# A nanobody against a Variovorax DUF4242 protein

The surface this nanobody covered was made of two loops, a pair of helical stretches and the edge of a strand, on a DUF4242 domain-containing protein from an unclassified Variovorax. Every structure and binding effect here came from computation, with nothing measured.

Target sequence: MPRYLVERTFPEGLEIPVTDVGARACGMVIANNAKRGVTWVHSYVSKDHRKSFCVYDSPNPEAIRETAGDNSLPVDTITEVTVLDPYFYRA

Starting nanobody: EVQLVESGGGQVETGGSLRLSCQASGSTSNIGTMAWFRQRPGKEREFVATIYVRIDFTTYGSSVKGRFTISRDNAKSTVYLQMNSLKPEDTAVYYCYARFGNNLSWGQGTQVTVSS

Structure prediction before any mutation:
């Protein structure tokens, strides 16, 4: 499954509290993604909460754009990526 | 293209309530996020509340949480801000905001004045 890095910008700020409300909101996003074969791996969010760097496994970038529409999330760029992990290089 | 028109601003005593409305028009079917921002005198525009309309999720700025409630009328493309327990520091121009795809729209603003 190809992996993508998706960059998003949020002038209003991105706030997902670590509470039951935030967990339910994230669960809805995950369910919408799954309908199109998109798996959320993890995300990085800038300290000012205005930019996110989201990592997905997806069949193609079109599926990611469709889930962005389903979830009301902006898309700045979608870049196909591979993983470099120091653990891969341990003897 | 989305146009936003705020209404419901005015003058109110400390401890009072107001309800702001923001009506969206144009190509409203692809609006994903609506929000309220405010600009207090001499300050930068600051976040008040957001509604993520497709996943039914709301967030609030810390200074208004528990006092303000954002809500939406799905049939009318209208977002409301119920402001309770108003304080003089809530005096500001309140702006409606919408995101639709990668585009943004701002309203012209509505003045809220809270007298002591």
């Amino acid at each position: 499954m190809p992996r993508y890095l998706v960059e998003r910008t949020f002038p209003e700020g991105l706030e997902i509290p670590v509470t039951d409300v935030g967990a339910r909101a994230c669960g809805m996003v995950i369910a919408n993604n799954a309908k199109r074969g998109v798996t959320w791996v993890h995300s990085y969010v800038s300290k000012d909460h205005r930019k996110s760097f989201c990592v997905y496994d997806s069949p193609n970038p079109e599926a990611i754009r469709e889930t962005a529409g389903d979830n009301s999330l902006p898309v700045d760029t979608i870049t196909e990526v591979t993983v470099l992990d120091p653990y891969f290089y341990r003897a | 293209e989305v146009q936003l028109v705020e209404s419901g601003g005015g003058q109110v005593e400390t401890g009072g309530s107001l309800r702001l409305s923001c009506q969206a028009s144009g190509s409203t079917s692809n609006i994903g996020t609506m929000a309220w921002f405010r600009q207090r005198p001499g300050k930068e525009r600051e976040f008040v509340a957001t509604i993520y309309v497709r996943i039914d999720f709301t967030t609030y700025g810390s200074s208004v949480k528990g006092r303000f409630t954002i809500s939406r009328d799905n049939a009318k493309s209208t977002v409301y801000l119920q402001m309770n327990s108003l304080k003089p520091e809530d005096t500001a121009v309140y702006y409606c905001y919408a995101r639709f795809g990668n585009n943004l729209s701002w309203g012209q603003g509505t003045q809220v004045t809270v007298s002591s």

Numbering runs sequentially along each chain, without an antibody scheme. All changes were in the nanobody, and each design was compared with the template, meaning the best design up to that point. The starting nanobody could not be placed reliably on the target.

## CDR2 and the adjoining CDR1

The first design combined V53->I and F57->L in CDR2 and was predicted to improve binding. A defined complex appeared, with L57 against target I16 and P17, a nonpolar patch suited to leucine, while I53 made no lasting contact. Neither change was tested alone, and both were carried forward.

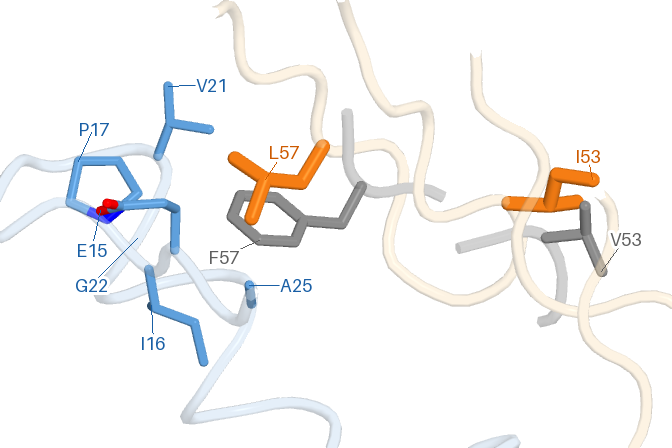
V53->I and F57->L near target I16, P17 and A25, with old side chains gray, new ones orange and target residues blue. In every panel, a dashed line is a polar contact in that particular model; only those that persist from model to model count as bonds in the text.

T33->V in CDR1 left computed binding essentially unchanged. Threonine had grazed target E12 and S72, whereas valine, with a methyl replacing the hydroxyl, rested against E12. The template kept threonine.

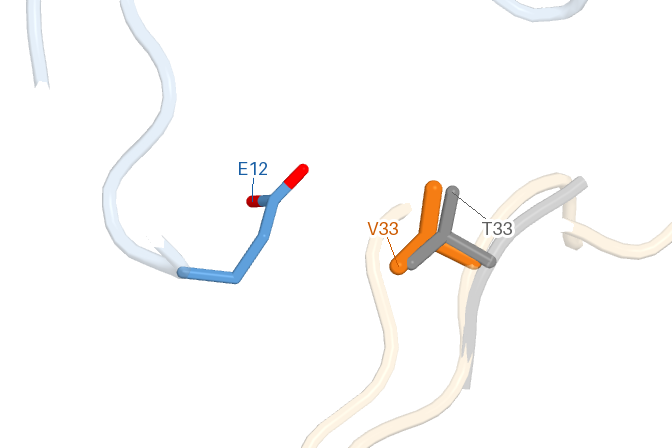
T33->V beside target E12.

Pairing T50->Y with R54->S in CDR2 gave a large predicted loss, and no reliable complex. T50 had only brushed target E12, but R54 had hydrogen-bonded to the backbone of target G69 and lain against S72. Serine may have been too short to do this, or tyrosine too bulky at 50.

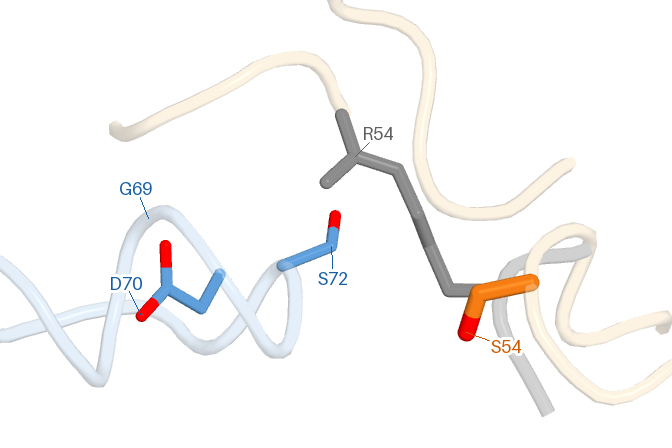
R54->S overlaid on the earlier pose, with target G69, D70 and S72.

With Y52->R in CDR2, computed binding went down. The tyrosine had hydrogen-bonded to the backbone of target G13 and E15. The arginine version had no dependable placement, suggesting that those bonds mattered in this template.

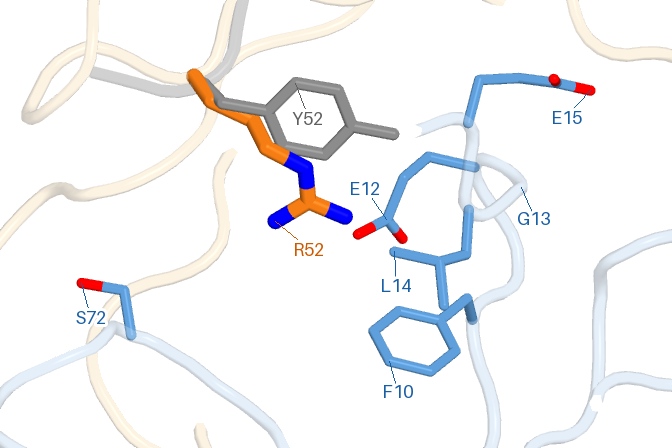
Y52->R near target E12, G13, L14 and E15.

N30->Y in CDR1 was predicted to impair binding and left the pose uncertain. N30 had made no persistent contact with the target, so the contacts did not explain this.

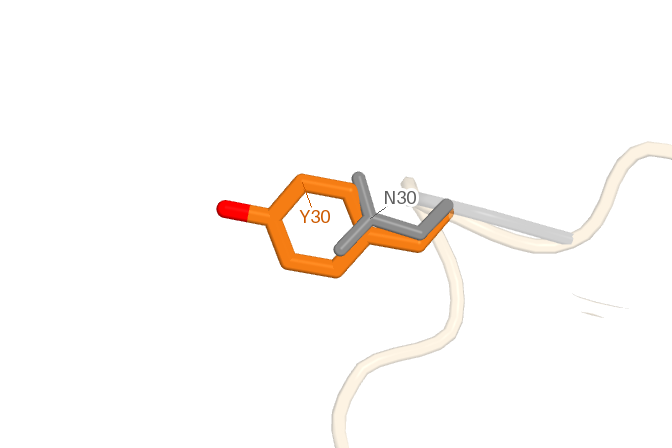
N30->Y overlaid on the earlier pose, with no target residue close enough to draw.

## Around target E12

R99->K in CDR3 sent computed binding sharply down, with no trustworthy pose remaining. Arginine had formed a salt bridge with target E12, hydrogen-bonded to the S72 backbone and leaned on P74. Lysine kept the charge, but its single amino group probably could not link both target loops as the broad guanidinium group could.

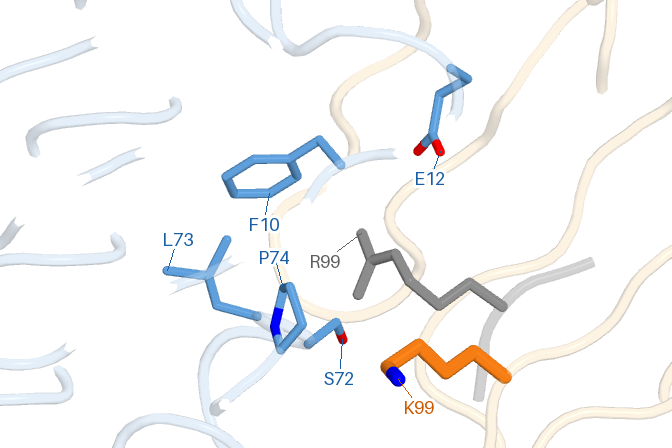
R99->K among target E12, S72 and P74.

T33->V together with T58->I in CDR2 produced a predicted gain, and both joined the template. V33 again settled against target E12, while position 58 stayed out of contact. Elsewhere, binder I55 gained a nonpolar contact with target V29, although Y52 and R54 lost their hydrogen bonds to the backbone of target E15 and G69, respectively. Since T33->V alone had been neutral, T58->I or the combination probably acted indirectly, perhaps by adjusting CDR2.

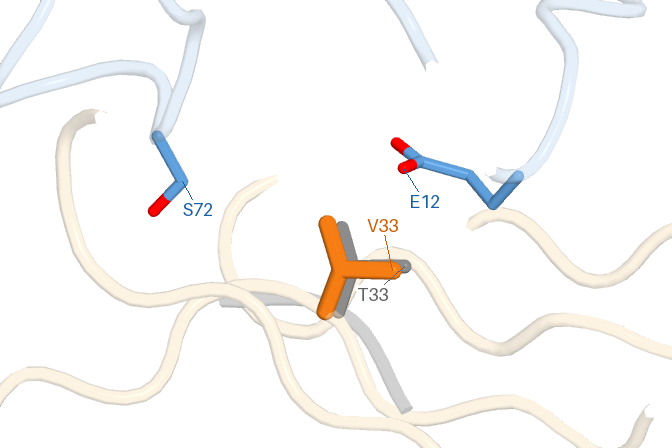
T33->V with target E12 and S72.

T59->E in CDR2 plus Y97->N in CDR3 was predicted to impair binding severely, and the complex became unreliable. T59 had touched target E15, where a glutamate could face charge repulsion. Y97 had covered target P11 and E12 and hydrogen-bonded to E12, a lot for a small asparagine to replace. Either change could have been responsible.

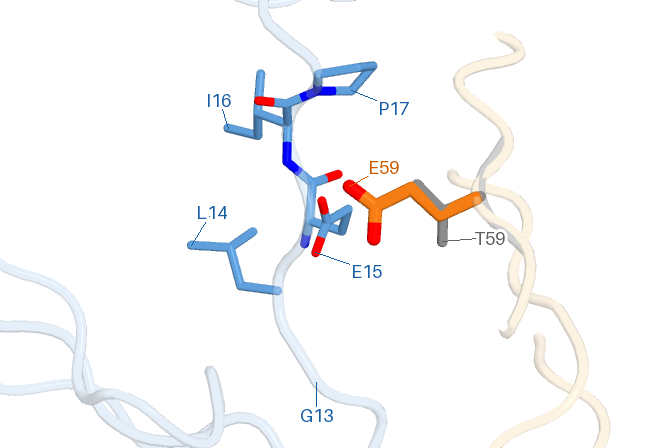
T59->E overlaid on the earlier pose, near target E15, I16 and P17.

Y52->R, applied to the current template, was predicted to improve binding and was kept. Like the tyrosine, arginine hydrogen-bonded to the backbone of target G13 and contacted L14, but it also lay along E12 and formed a salt bridge with it. The same change had given a predicted loss before V33 and I58 arrived. Possibly they positioned the loop so that arginine could reach the acid, at less cost now that tyrosine's bond to E15 was already gone.

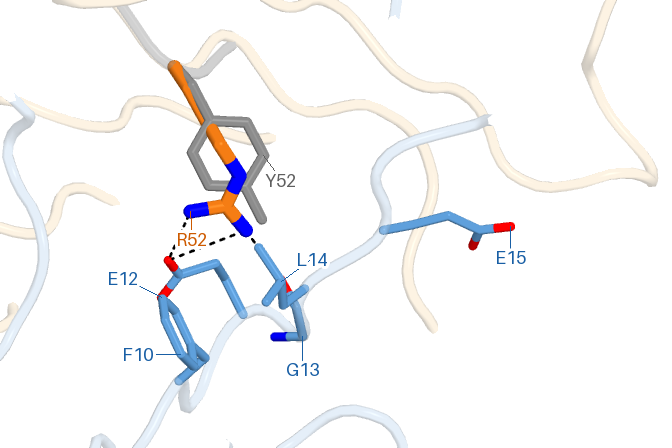
Y52->R beside target E12, G13 and L14.

G32->S in CDR1 brought a large predicted loss and an unresolved pose. Glycine had only skimmed target S72. Even a small side chain may have been too much here, or the loop may have needed a backbone shape that favors glycine.

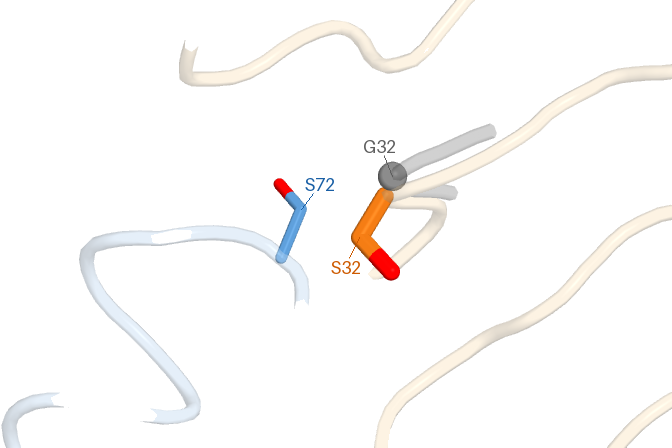
G32->S next to target S72.

Computed binding also fell steeply for G32->V with R52->Y, again without a credible complex. This design put a branched side chain near target S72 and removed the arginine that paired with target E12. Earlier templates had accommodated Y52, so the loss of glycine was a likely contributor, though the effects were not separated.

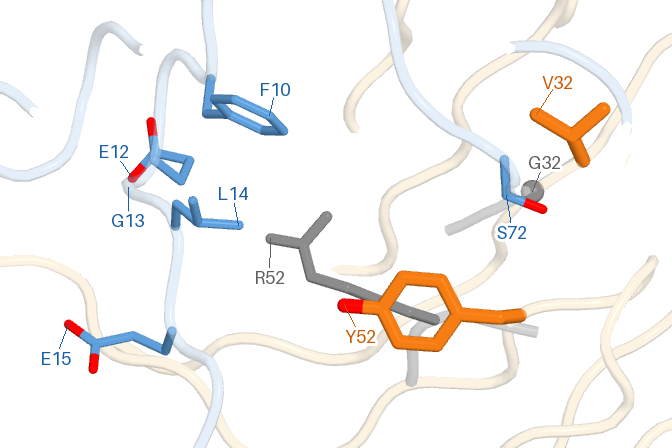
G32->V and R52->Y with target E12, G13, L14 and S72.

## CDR3 and the target's A68 to D76 stretch

G101->V in CDR3 gave a predicted gain and entered the template. Glycine had made only glancing contact with target P74. Valine set its nonpolar side chain against target A68, and its backbone hydrogen-bonded to S72. These contacts apparently outweighed the loss of binder R54's hydrogen bond to S72 and of R99's close packing against E12.

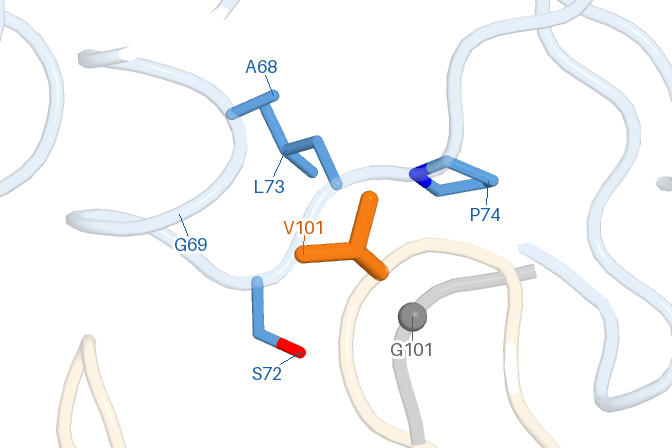
G101->V near target A68, S72 and P74.

Combining F100->I with V101->G in CDR3 was predicted to impair binding. F100 had brushed target G69 and S72, whereas isoleucine held no contact, and glycine gave up valine's interactions with A68 and S72. Binder R54 also lost a hydrogen bond to the target G69 backbone. R99 returned against target E12 and binder N102 gained a hydrogen bond to target D76, evidently without making up the difference.

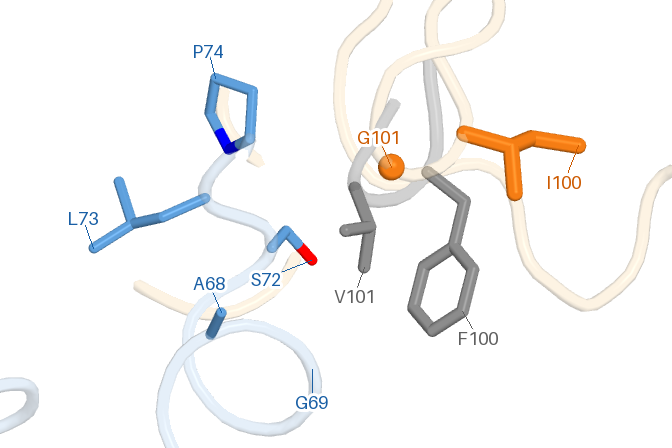
F100->I and V101->G with target A68, G69, S72 and P74.

For T28->L in CDR1 with V101->G, computed binding stayed about level, and the template was retained. Neither residue at binder position 28 engaged the target. Valine's contacts disappeared, as did R54's with target N71, but binder R54, T59 and R99 picked up contacts with target S72, E15 and E12, respectively. These may have compensated, so valine's advantage seemed to depend on context.

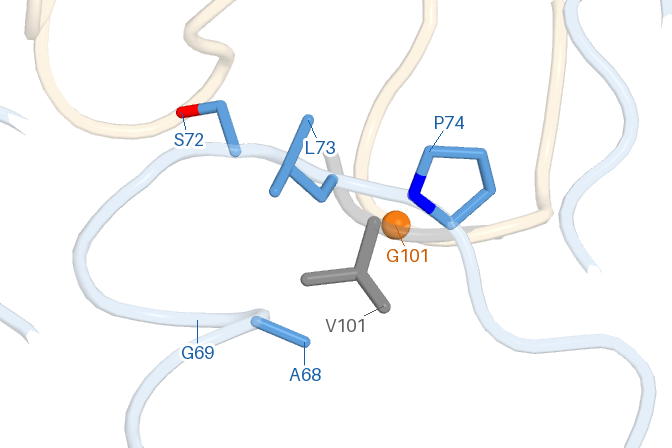
V101->G near target A68, S72 and P74.

V101->G with N103->T, both in CDR3, resulted in a predicted loss. Position 103 had no stable contact either way, while glycine again dropped the interactions with target A68 and S72. Only R99's packing on target E12 came back, which may have been too little, although an indirect effect of T103 remained possible.

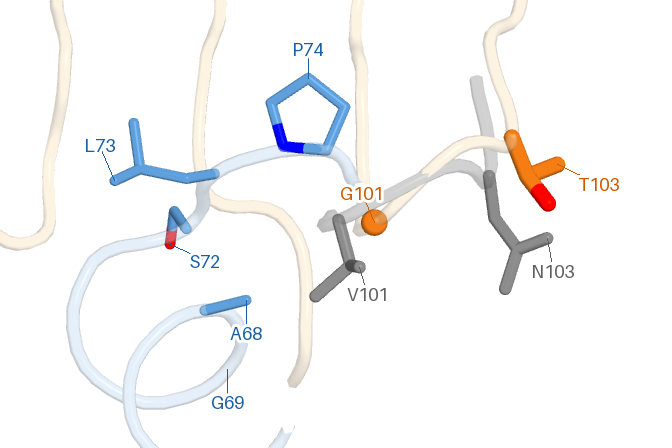
V101->G and N103->T with target A68, S72 and P74.

## The rim and the helix-facing side

T28->L alone made no real difference to predicted binding and was not kept. Leucine, like threonine, stayed clear of the target, though binder R99 gained a backbone hydrogen bond to target S72.

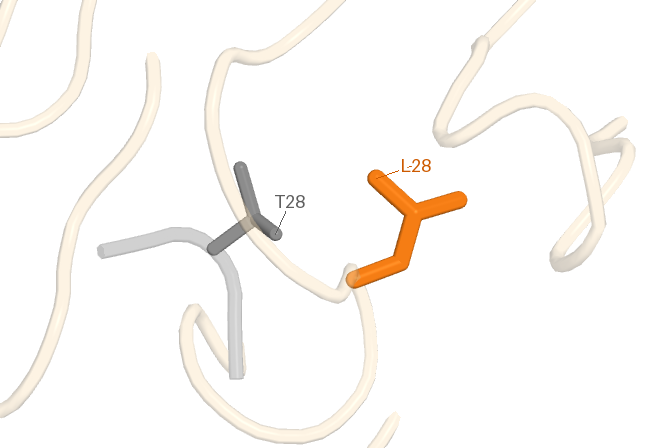
T28->L with the old binder overlaid on the new pose and no target residue close enough to draw.

V33->T with T59->L caused a large predicted loss, leaving no convincing placement. V33 had rested on target E12, and T59 had lightly touched target E15 and P17. Threonine at 33 had been tolerated in an earlier template, so either valine had since become more important or leucine fitted poorly at 59.

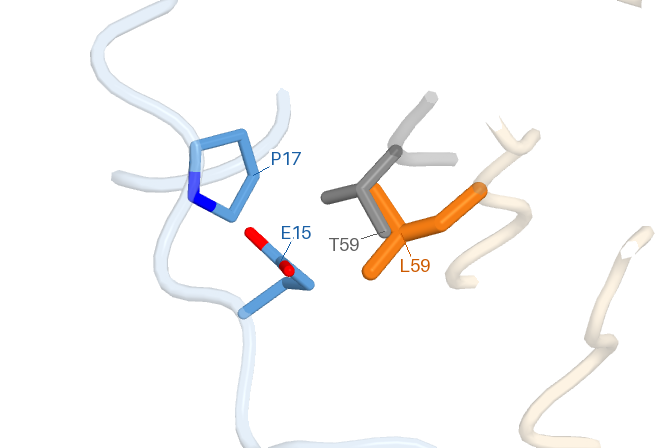
T59->L beside target E15 and P17.

R54->L in CDR2 with N102->F in CDR3 drove computed binding far down, and the nanobody adopted a different pose. R54 had hydrogen-bonded to the target G69 backbone and contacted N71 and S72, while N102 had lain on target P74 and hydrogen-bonded to the V75 backbone. Neither replacement side chain could make such bonds. L54 ended up grazing target E15 and P17, and F102 sat against target C26, V29 and L73, apparently a poor exchange for the polar anchors.

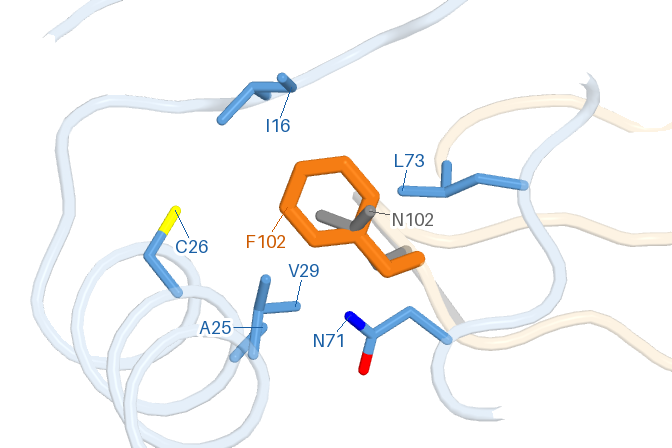
N102->F near target C26, V29 and L73, with the old binder overlaid on the new pose.

V33->H in CDR1 with D56->A in CDR2 was predicted to impair binding greatly, and the pose became undefined. Histidine may have crowded the spot where valine met target E12, while alanine shortened a side chain that had contacted target M28. Their separate effects were unknown.

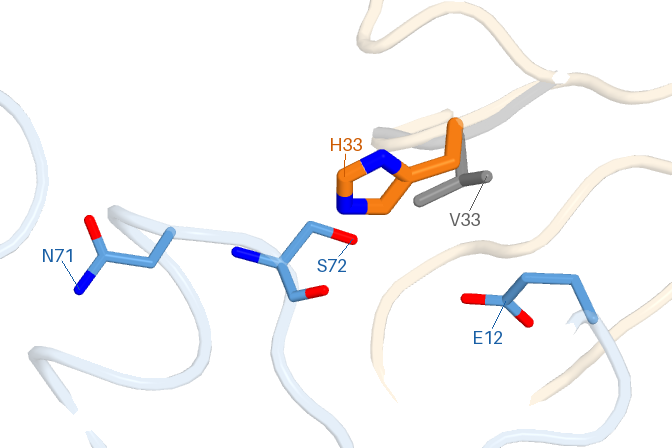
V33->H overlaid on the earlier pose, near target E12, N71 and S72.

## What this surface wants

The best design carried T33->V, Y52->R, V53->I, F57->L, T58->I and G101->V. Its predicted binding was far better than the start's, with a confidently modelled interface.

Final nanobody: EVQLVESGGGQVETGGSLRLSCQASGSTSNIGVMAWFRQRPGKEREFVATIRIRIDLITYGSSVKGRFTISRDNAKSTVYLQMNSLKPEDTAVYYCYARFVNNLSWGQGTQVTVSS

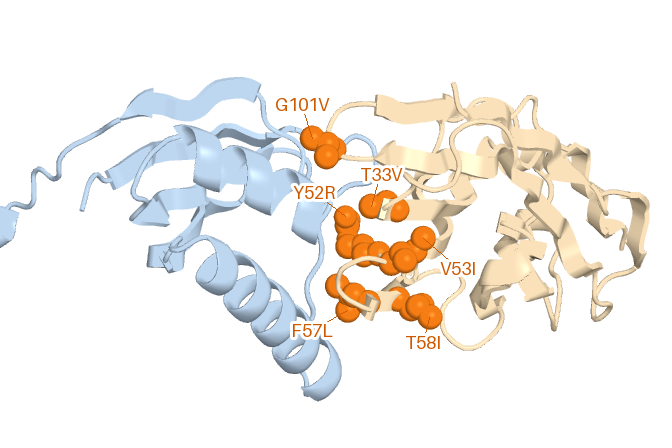
The final complex, with the target pale blue, the binder pale orange and side chains that differ from the start as orange spheres.

The predictions favored surrounding target E12 with salt bridges from binder R52 and R99, a hydrogen bond from Y97, and packing from V33 and framework F37. Arginine at 52 helped only once V33 and I58 were present, and lysine was no substitute at 99.

On either side, the favored design used nonpolar residues: binder I55 and L57 over target I16, A25 and V29, L104 on target P11, and V101 on target A68, the last with a context-dependent benefit. Binder D56 met target M28, while R54 and N102 supplied hydrogen bonds to the target backbone at G69 and V75.

The predictions argued against any side chain replacing glycine at binder position 32, and against tyrosine at 30. Designs that stripped hydrogen-bonding groups from 54, 97 or 102, replaced T59, or put histidine at 33 also fared badly, though each carried another change that could have shared the blame.